Mutating a nanobody against a secreted Ixodes protein

The starting design is a nanobody (VHH) modeled against a putative 8.9 kDa secreted protein from Ixodes ticks.

Target: MPSPVGVLYAAAVVVAFCHISDGSISRVAVPVKNGKCAYDGHLLSHNYALDRQSPCEKVICDTKQRVVYIGLCSPVANPENCEIRTREERYPYCCPQPYCGKP

Starting nanobody, numbered sequentially along the chain: QVQLVESGGGLVQPGGSLRLSCVASGFRVILYEMNWFRQAPGKEREFVAGVAKISGSTYYADSVKGRFTVSRDDAKNTVYLQMNSLKPEDTGVYYCKRTTNDPEDDLWGQGTQVTVSS

Modelled complex:
């Protein structure tokens, strides 16, 4: 991997996947037990997507590669310094959002 | 803020091509199964093509295999439907859908009209 600047992490085509973690998506190695990913107290079937509230994340099991993909909340753009609010809902609705409404 | 917006529809002659776009907001398309459906006047919505979450594996209704190609651009957070060799039977409103294990969390776009006519 030649590009030290991490300018996105690599060449263009392979680059579509050079951003395997763009701040919104992570890969976490997990044990596979009886054909299921074991992650944080959950047993997930291959390709099952678990939408969690606490932590606010989406978890997708890949038993073939023995990982879970973690969908994280995106960074919040808040140029107007509005109140940041979260909801008691499952991902992605629990992600922090600016609330700039007037009464 | 969580939404899908389709574009790229229009009027085209038989044998022509169109490329539809579905831009997603509020979530990352790679984390979901993303599908295209279409609805002809007086008929129910029918599945056209889809792309699997993560892997990006594609699948197609028999009526469009070999003519349509679905794809996902993760950097642009957009799903495309390339439609070639269009037929009058392809006429309808094309919808992008985000599909999950929970039908209550399914999300539809507003649709884009495709008309194939001489």
């Amino acid at each position: 991997m030649p590009s030290p600047v991490g300018v996105l992490y690599a060449a263009a085509v392979v680059v579509a996947f050079c951003h395997i973690s763009d701040g919104s998506i992570s890969r976490v190695a997990v044990p596979v037990k009886n054909g299921k990913c074991a992650y944080d107290g959950h047993l997930l079937s291959h390709n099952y997507a678990l939408d969690r509230q606490s932590p606010c994340e989406k978890v997708i099991c890949d038993t073939k590669q023995r990982v879970v993909y973690i969908g994280l909340c995106s960074p919040v753009a808040n140029p107007e310094n509005c109140e940041i609010r979260t909801r008691e809902e499952r991902y992605p609705y629990c992600c922090p959002q600016p609330y700039c409404g007037k009464p | 803020q969580v939404q899908l917006v389709e574009s790229g529809g229009g009027l085209v002659q038989p044998g022509g091509s169109l490329r539809l776009s579905c831009v997603a907001s509020g979530f990352r398309v790679i984390l979901y199964e993303m599908n295209w459906f279409r609805q002809a006047p007086g008929k129910e919505r029918e599945f056209v093509a889809g792309v699997a979450k993560i892997s990006g594996s594609t699948y197609y209704a028999d009526s469009v295999k070999g003519r349509f190609t679905v794809s996902r651009d993760d950097a642009k957070n957009t799903v495309y439907l390339q439609m070639n060799s269009l037929k009058p039977e392809d006429t309808g409103v094309y919808y992008c859908k985000r599909t999950t294990n929970d039908p209550e969390d399914d999300l539809w776009g507003q649709g884009t009209q495709v008309t194939v006519s001489s």

In CDR1, Leu31 lies against target Ile25, Lys58, Ile60, Gly71 and Tyr91. CDR2 reaches target Asn47, Ile60 and Tyr69, while CDR3 makes polar contacts with target Arg90 and Tyr93. All structures and binding outcomes here are computed predictions, not measurements. Each mutant is compared with the baseline, the best design so far.

1. I54Q is predicted to impair binding severely. In CDR2, Ile54 rests on target Ile60 and Tyr69, whereas the mutant has no reliable pose. A polar amide probably suits this hydrophobic patch poorly.

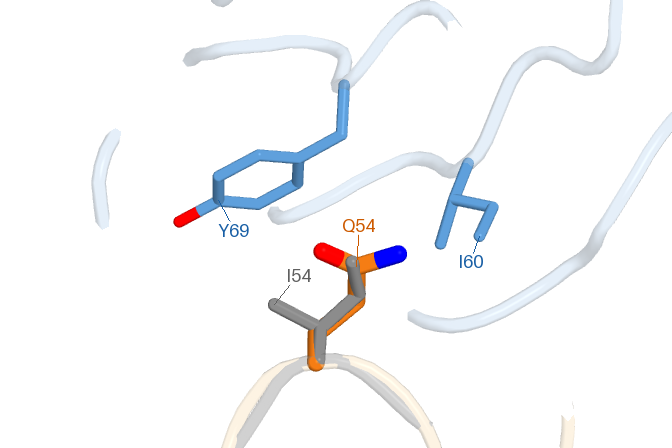
I54Q overlaid on the baseline pose by target Ile60 and Tyr69, with the old side chain gray, the new orange and the target blue. The close-ups each come from a single predicted structure, whose polar contacts are dashed; only those that persist from model to model count as bonds in the text.

2. F27H is far inferior by the score. Phe27 in CDR1 only grazes target Pro92, and the mutant cannot be placed with confidence. So slight a contact does not explain the loss; the phenyl ring may support the loop itself.

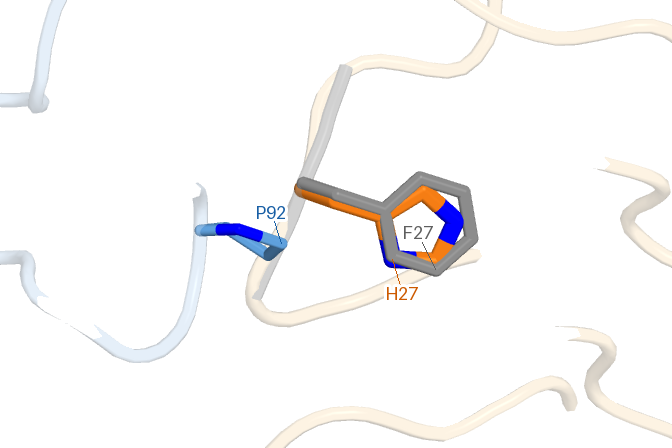
F27H overlaid on the baseline pose, with target Pro92.

3. G26R is predicted to improve binding and becomes the baseline. Gly26 in CDR1 hardly reaches target Pro92, but arginine lies against target Gln97. Its length probably extends the interface.

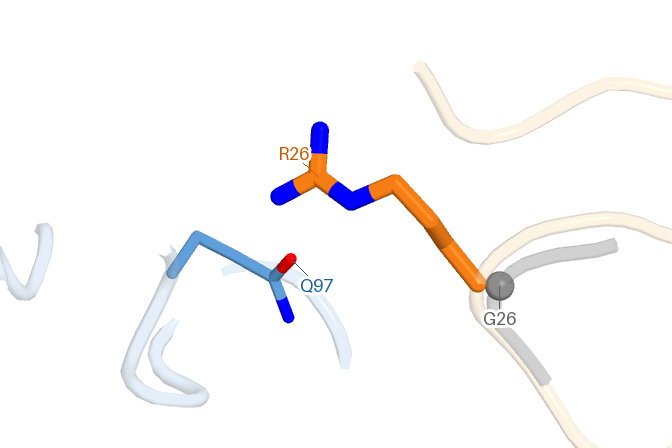
G26R with target Gln97.

4. T100D leaves predicted binding about level and is set aside. Thr100 in CDR3 has no lasting contact. Aspartate forms a salt bridge with target Lys58 but sits near the like-charged target Asp51, and binder Asp105 loses its hydrogen bond to target Tyr93. These effects may cancel.

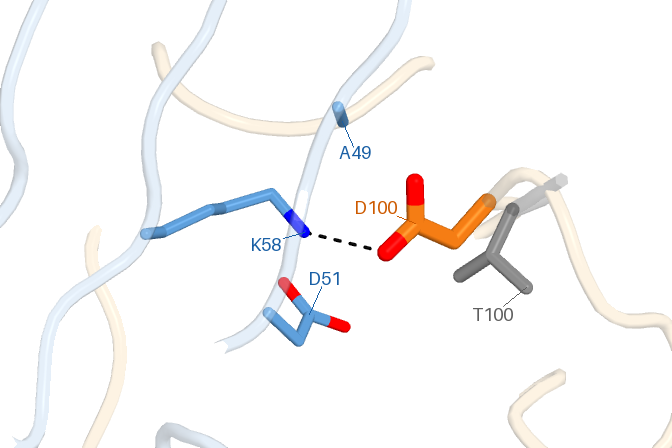
T100D with target Ala49, Asp51 and Lys58.

5. R26G+I54V is much inferior by the score. It removes the arginine touching target Gln97 and shortens the side chain on target Ile60 and Tyr69, leaving no dependable pose. The starting design docks with Gly26, so suspicion falls on valine, perhaps too short for this patch.

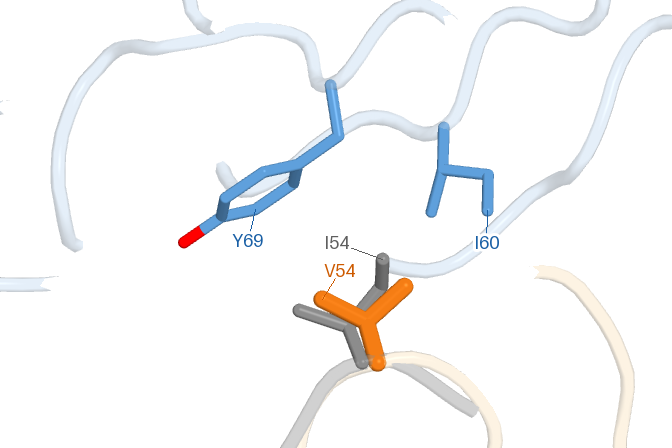
I54V overlaid on the baseline pose, with target Ile60 and Tyr69.

6. Y32W is predicted to impair binding. Tyr32 in CDR1 leans on target Lys58, and tryptophan adds target Tyr91 and Pro92. However, binder Ile30 leaves target Ile25, and binder Leu31 leaves target Gly71 and Tyr91. In this setting the larger ring seems to displace its neighbors.

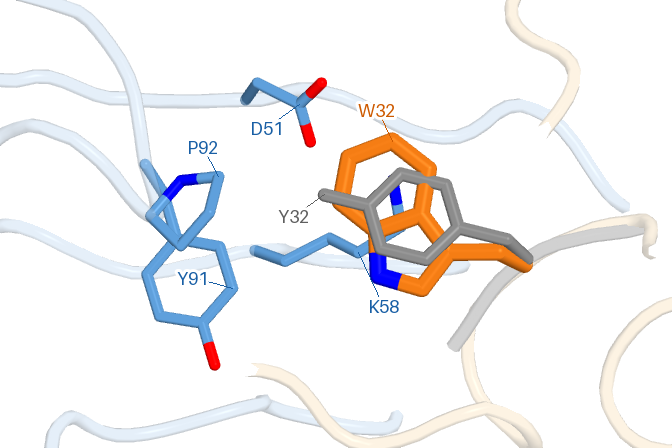
Y32W with target Asp51, Lys58, Tyr91 and Pro92.

7. Y32F is predicted to impair binding sharply. Phenylalanine keeps tyrosine's contact with target Lys58 and adds target Tyr91, so the contacts do not account for the drop. A ring without any polar group may suit this site poorly.

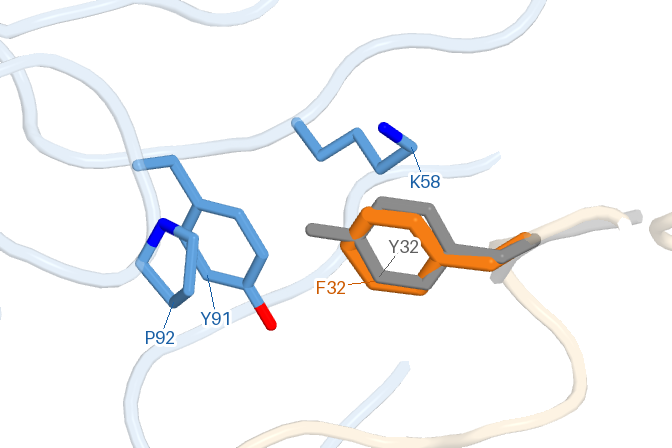
Y32F with target Lys58, Tyr91 and Pro92.

8. Y32W+T100D+D105Y is superior by the score, and all three mutations enter the baseline. Trp32 and Asp100 make the same contacts as they do singly. In CDR3, Tyr105 lies against target Arg90 and Tyr93, replacing an aspartate that hydrogen-bonded to Tyr93 but sat near target Asp51. Removing that repulsion may help, but D105Y is never tested alone, so the credit belongs to the combination.

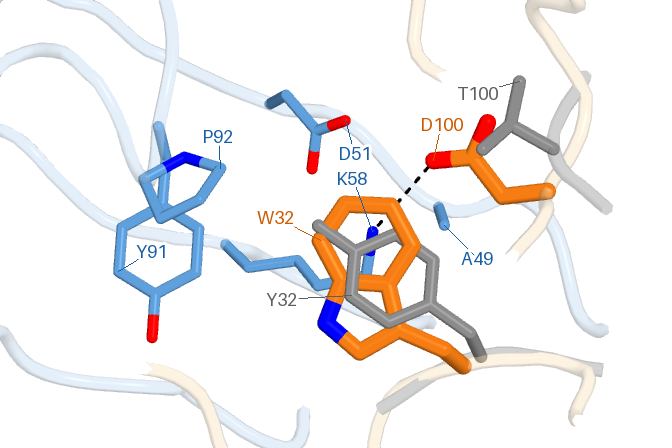
Y32W and T100D with target Ala49, Asp51, Lys58, Tyr91 and Pro92.

9. With R28K, the score is essentially unchanged, and the baseline stands. Arg28 in CDR1 rests on target Gly23; lysine only brushes Gly23, Ser24 and Ser74, while binder Leu31 regains target Gly71. Either long, positive side chain appears acceptable.

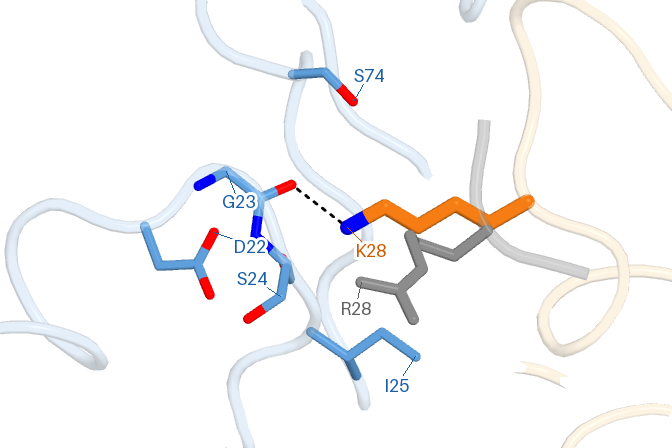
R28K with target Asp22, Gly23, Ser24, Ile25 and Ser74.

10. R26Q+R98G+N101W is predicted to impair binding greatly. In the baseline, Arg26 hydrogen-bonds to target Gln97 and the Pro96 backbone. In CDR3, Arg98 bonds to target Tyr93, and Asn101 touches target Tyr48 and bonds to the Ala49 backbone. The mutant has no credible pose, and no single mutation can be blamed.

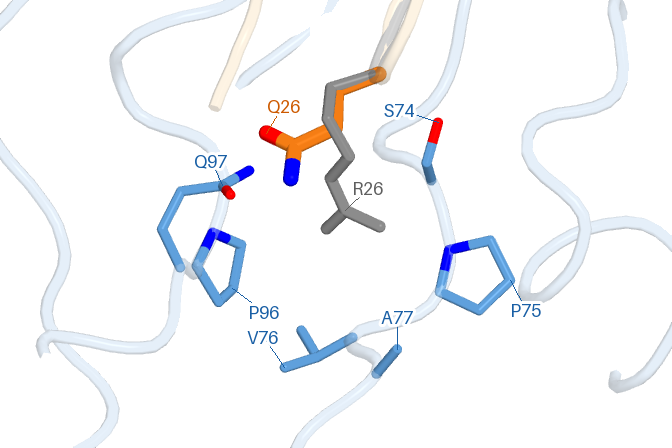
R26Q overlaid on the baseline pose, with target Ser74 to Ala77, Pro96 and Gln97.

11. R26Q+N101F+Y105E also proves far inferior by the score, with no trustworthy pose. It again replaces the hydrogen-bonding Arg26 and Asn101, and swaps the ring on target Arg90 and Tyr93 for an acid. Glutamate might be repelled by target Asp51, but the effects cannot be separated.

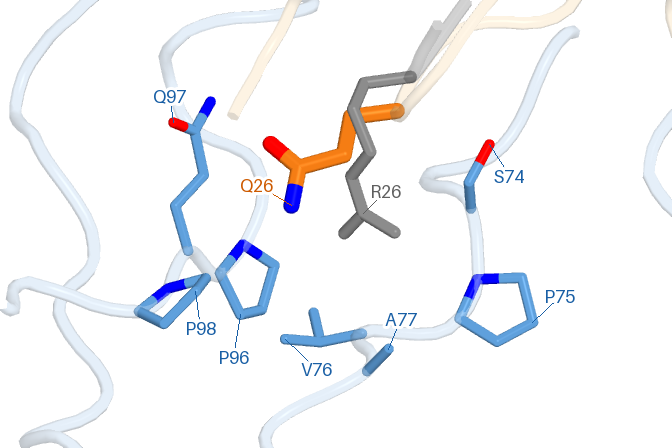
R26Q with target Ser74 to Ala77 and Pro96 to Pro98.

12. L31R is predicted to impair binding drastically. Leu31 nestles among target Ile25, Lys58 and Ile60, and the mutant fails to dock convincingly. Arginine is probably too large here, and would bring positive charge beside Lys58.

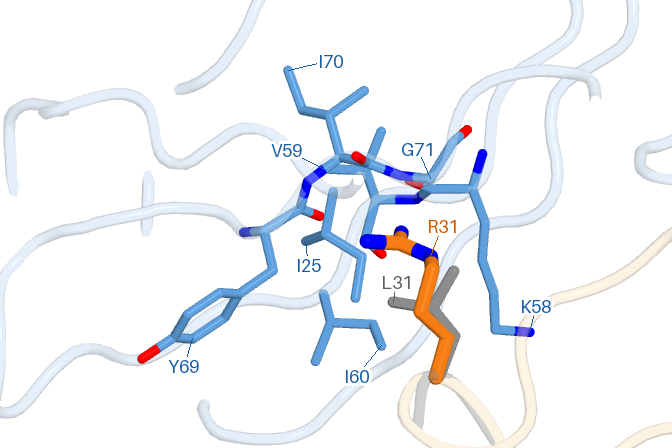
L31R overlaid on the baseline pose, with target Ile25, Lys58 to Ile60 and Tyr69 to Gly71.

13. By the score, L31Y+Y105Q is greatly inferior, and its pose is uncertain. Tyrosine may crowd leucine's site among target Ile25, Lys58 and Ile60, while glutamine gives up aromatic packing on target Arg90 and Tyr93. Either could be responsible.

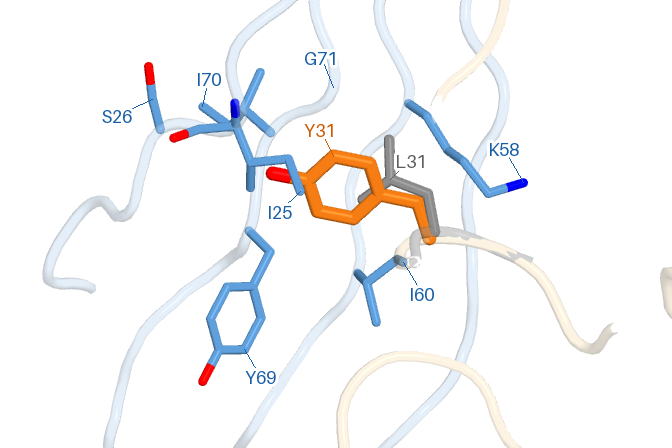
L31Y overlaid on the baseline pose, with target Ile25, Ser26, Lys58, Ile60 and Tyr69 to Gly71.

14. L107R is predicted to impair binding. Both side chains merely skim target Tyr93 from CDR3, so the effect seems indirect. Binder Val2 loses target Pro92 and Tyr93, and binder Arg98 loses its bond to Tyr93. A new backbone hydrogen bond from binder Arg26 to target Ser74 apparently does not compensate.

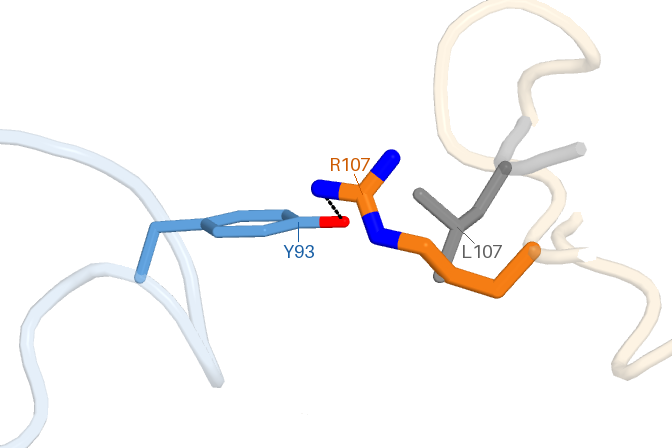
L107R with target Tyr93.

15. W32Y+K53R+Y105D comes out inferior by the score. Tyr32 keeps target Lys58 but gives up Tyr91 and Pro92. In CDR2, Arg53 retains lysine's hydrogen bond to the target Asn47 backbone and its contact with Ile60, but loses packing on Asn47 and Ala49. Asp105 forms a salt bridge with target Arg90 yet again approaches target Asp51. Lost packing and repulsion may both contribute.

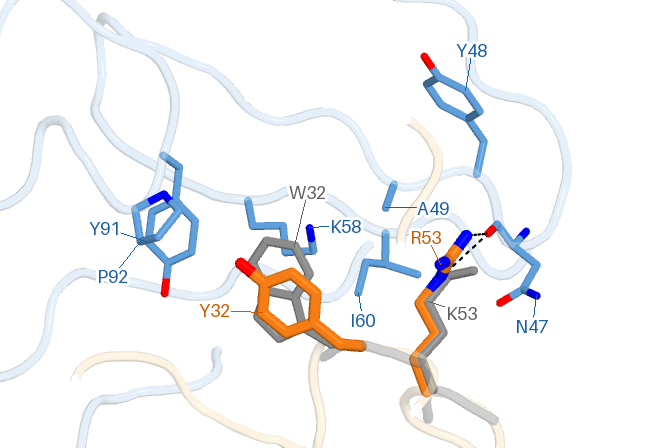
K53R and W32Y with target Asn47 to Ala49, Lys58, Ile60, Tyr91 and Pro92.

16. A52G+D102P is predicted to improve binding and is carried forward. Position 52 in CDR2 has no persistent contact either way, and Pro102 in CDR3 forfeits aspartate's salt bridge with target Arg90. Elsewhere, binder Arg26, Arg28 and Asp100 gain hydrogen bonds to target Ser74, Gly23 and Tyr93, respectively. Binder Val2 leaves target Pro92 and Tyr93, and Arg26 loses its bond to target Gln97. The loops probably resettle, though neither mutation is isolated.

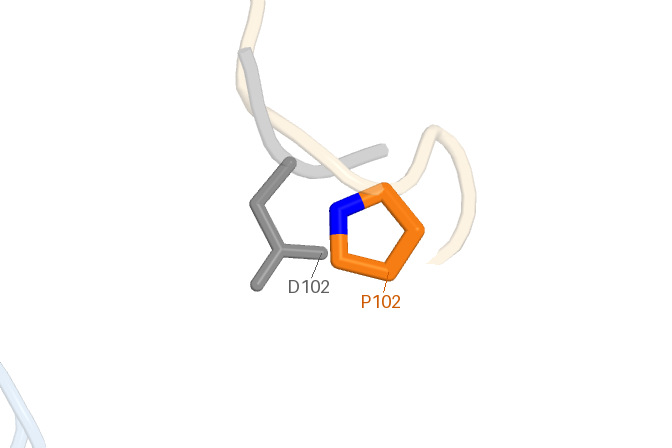
D102P with the previous binder overlaid on the new pose, and no target residue near enough to draw.

The best design carries G26R+Y32W+A52G+T100D+D102P+D105Y. It is far superior to the start by the score, and its interface is confidently modeled.

Final nanobody: QVQLVESGGGLVQPGGSLRLSCVASRFRVILWEMNWFRQAPGKEREFVAGVGKISGSTYYADSVKGRFTVSRDDAKNTVYLQMNSLKPEDTGVYYCKRTDNPPEYDLWGQGTQVTVSS

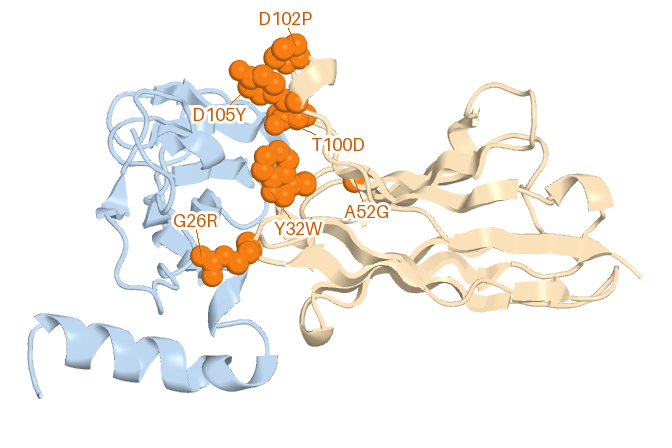
The final complex, with the target pale blue, the binder pale orange and side chains that differ from the start as orange spheres.

The predictions favor a binder that covers the target's hydrophobic strand surface with aliphatic side chains: Leu31 on target Ile25, Lys58 and Ile60, and Ile54 on target Ile60 and Tyr69. Beside them, binder Lys53 bonds to the target Asn47 backbone. CDR1 does well with Arg26, Phe27 and a long positive residue at 28; in the final model these hydrogen-bond along target Ser21 to Gly23, and Arg26 also reaches Ser74 and Pro75.

Three further binder residues are favored as a set: Trp32 on target Lys58 and Pro92, Tyr105 on target Tyr93, and Asp100, which ends up paired with target Arg90 and Tyr93 despite nearby Asp51. Gly52 and Pro102 are favored together, apparently for loop shape.

In the binder, the predictions argue against larger or charged residues at 31, polar or shorter ones at 54, histidine at 27, phenylalanine at 32, tryptophan at 32 without its partners, and arginine at 107.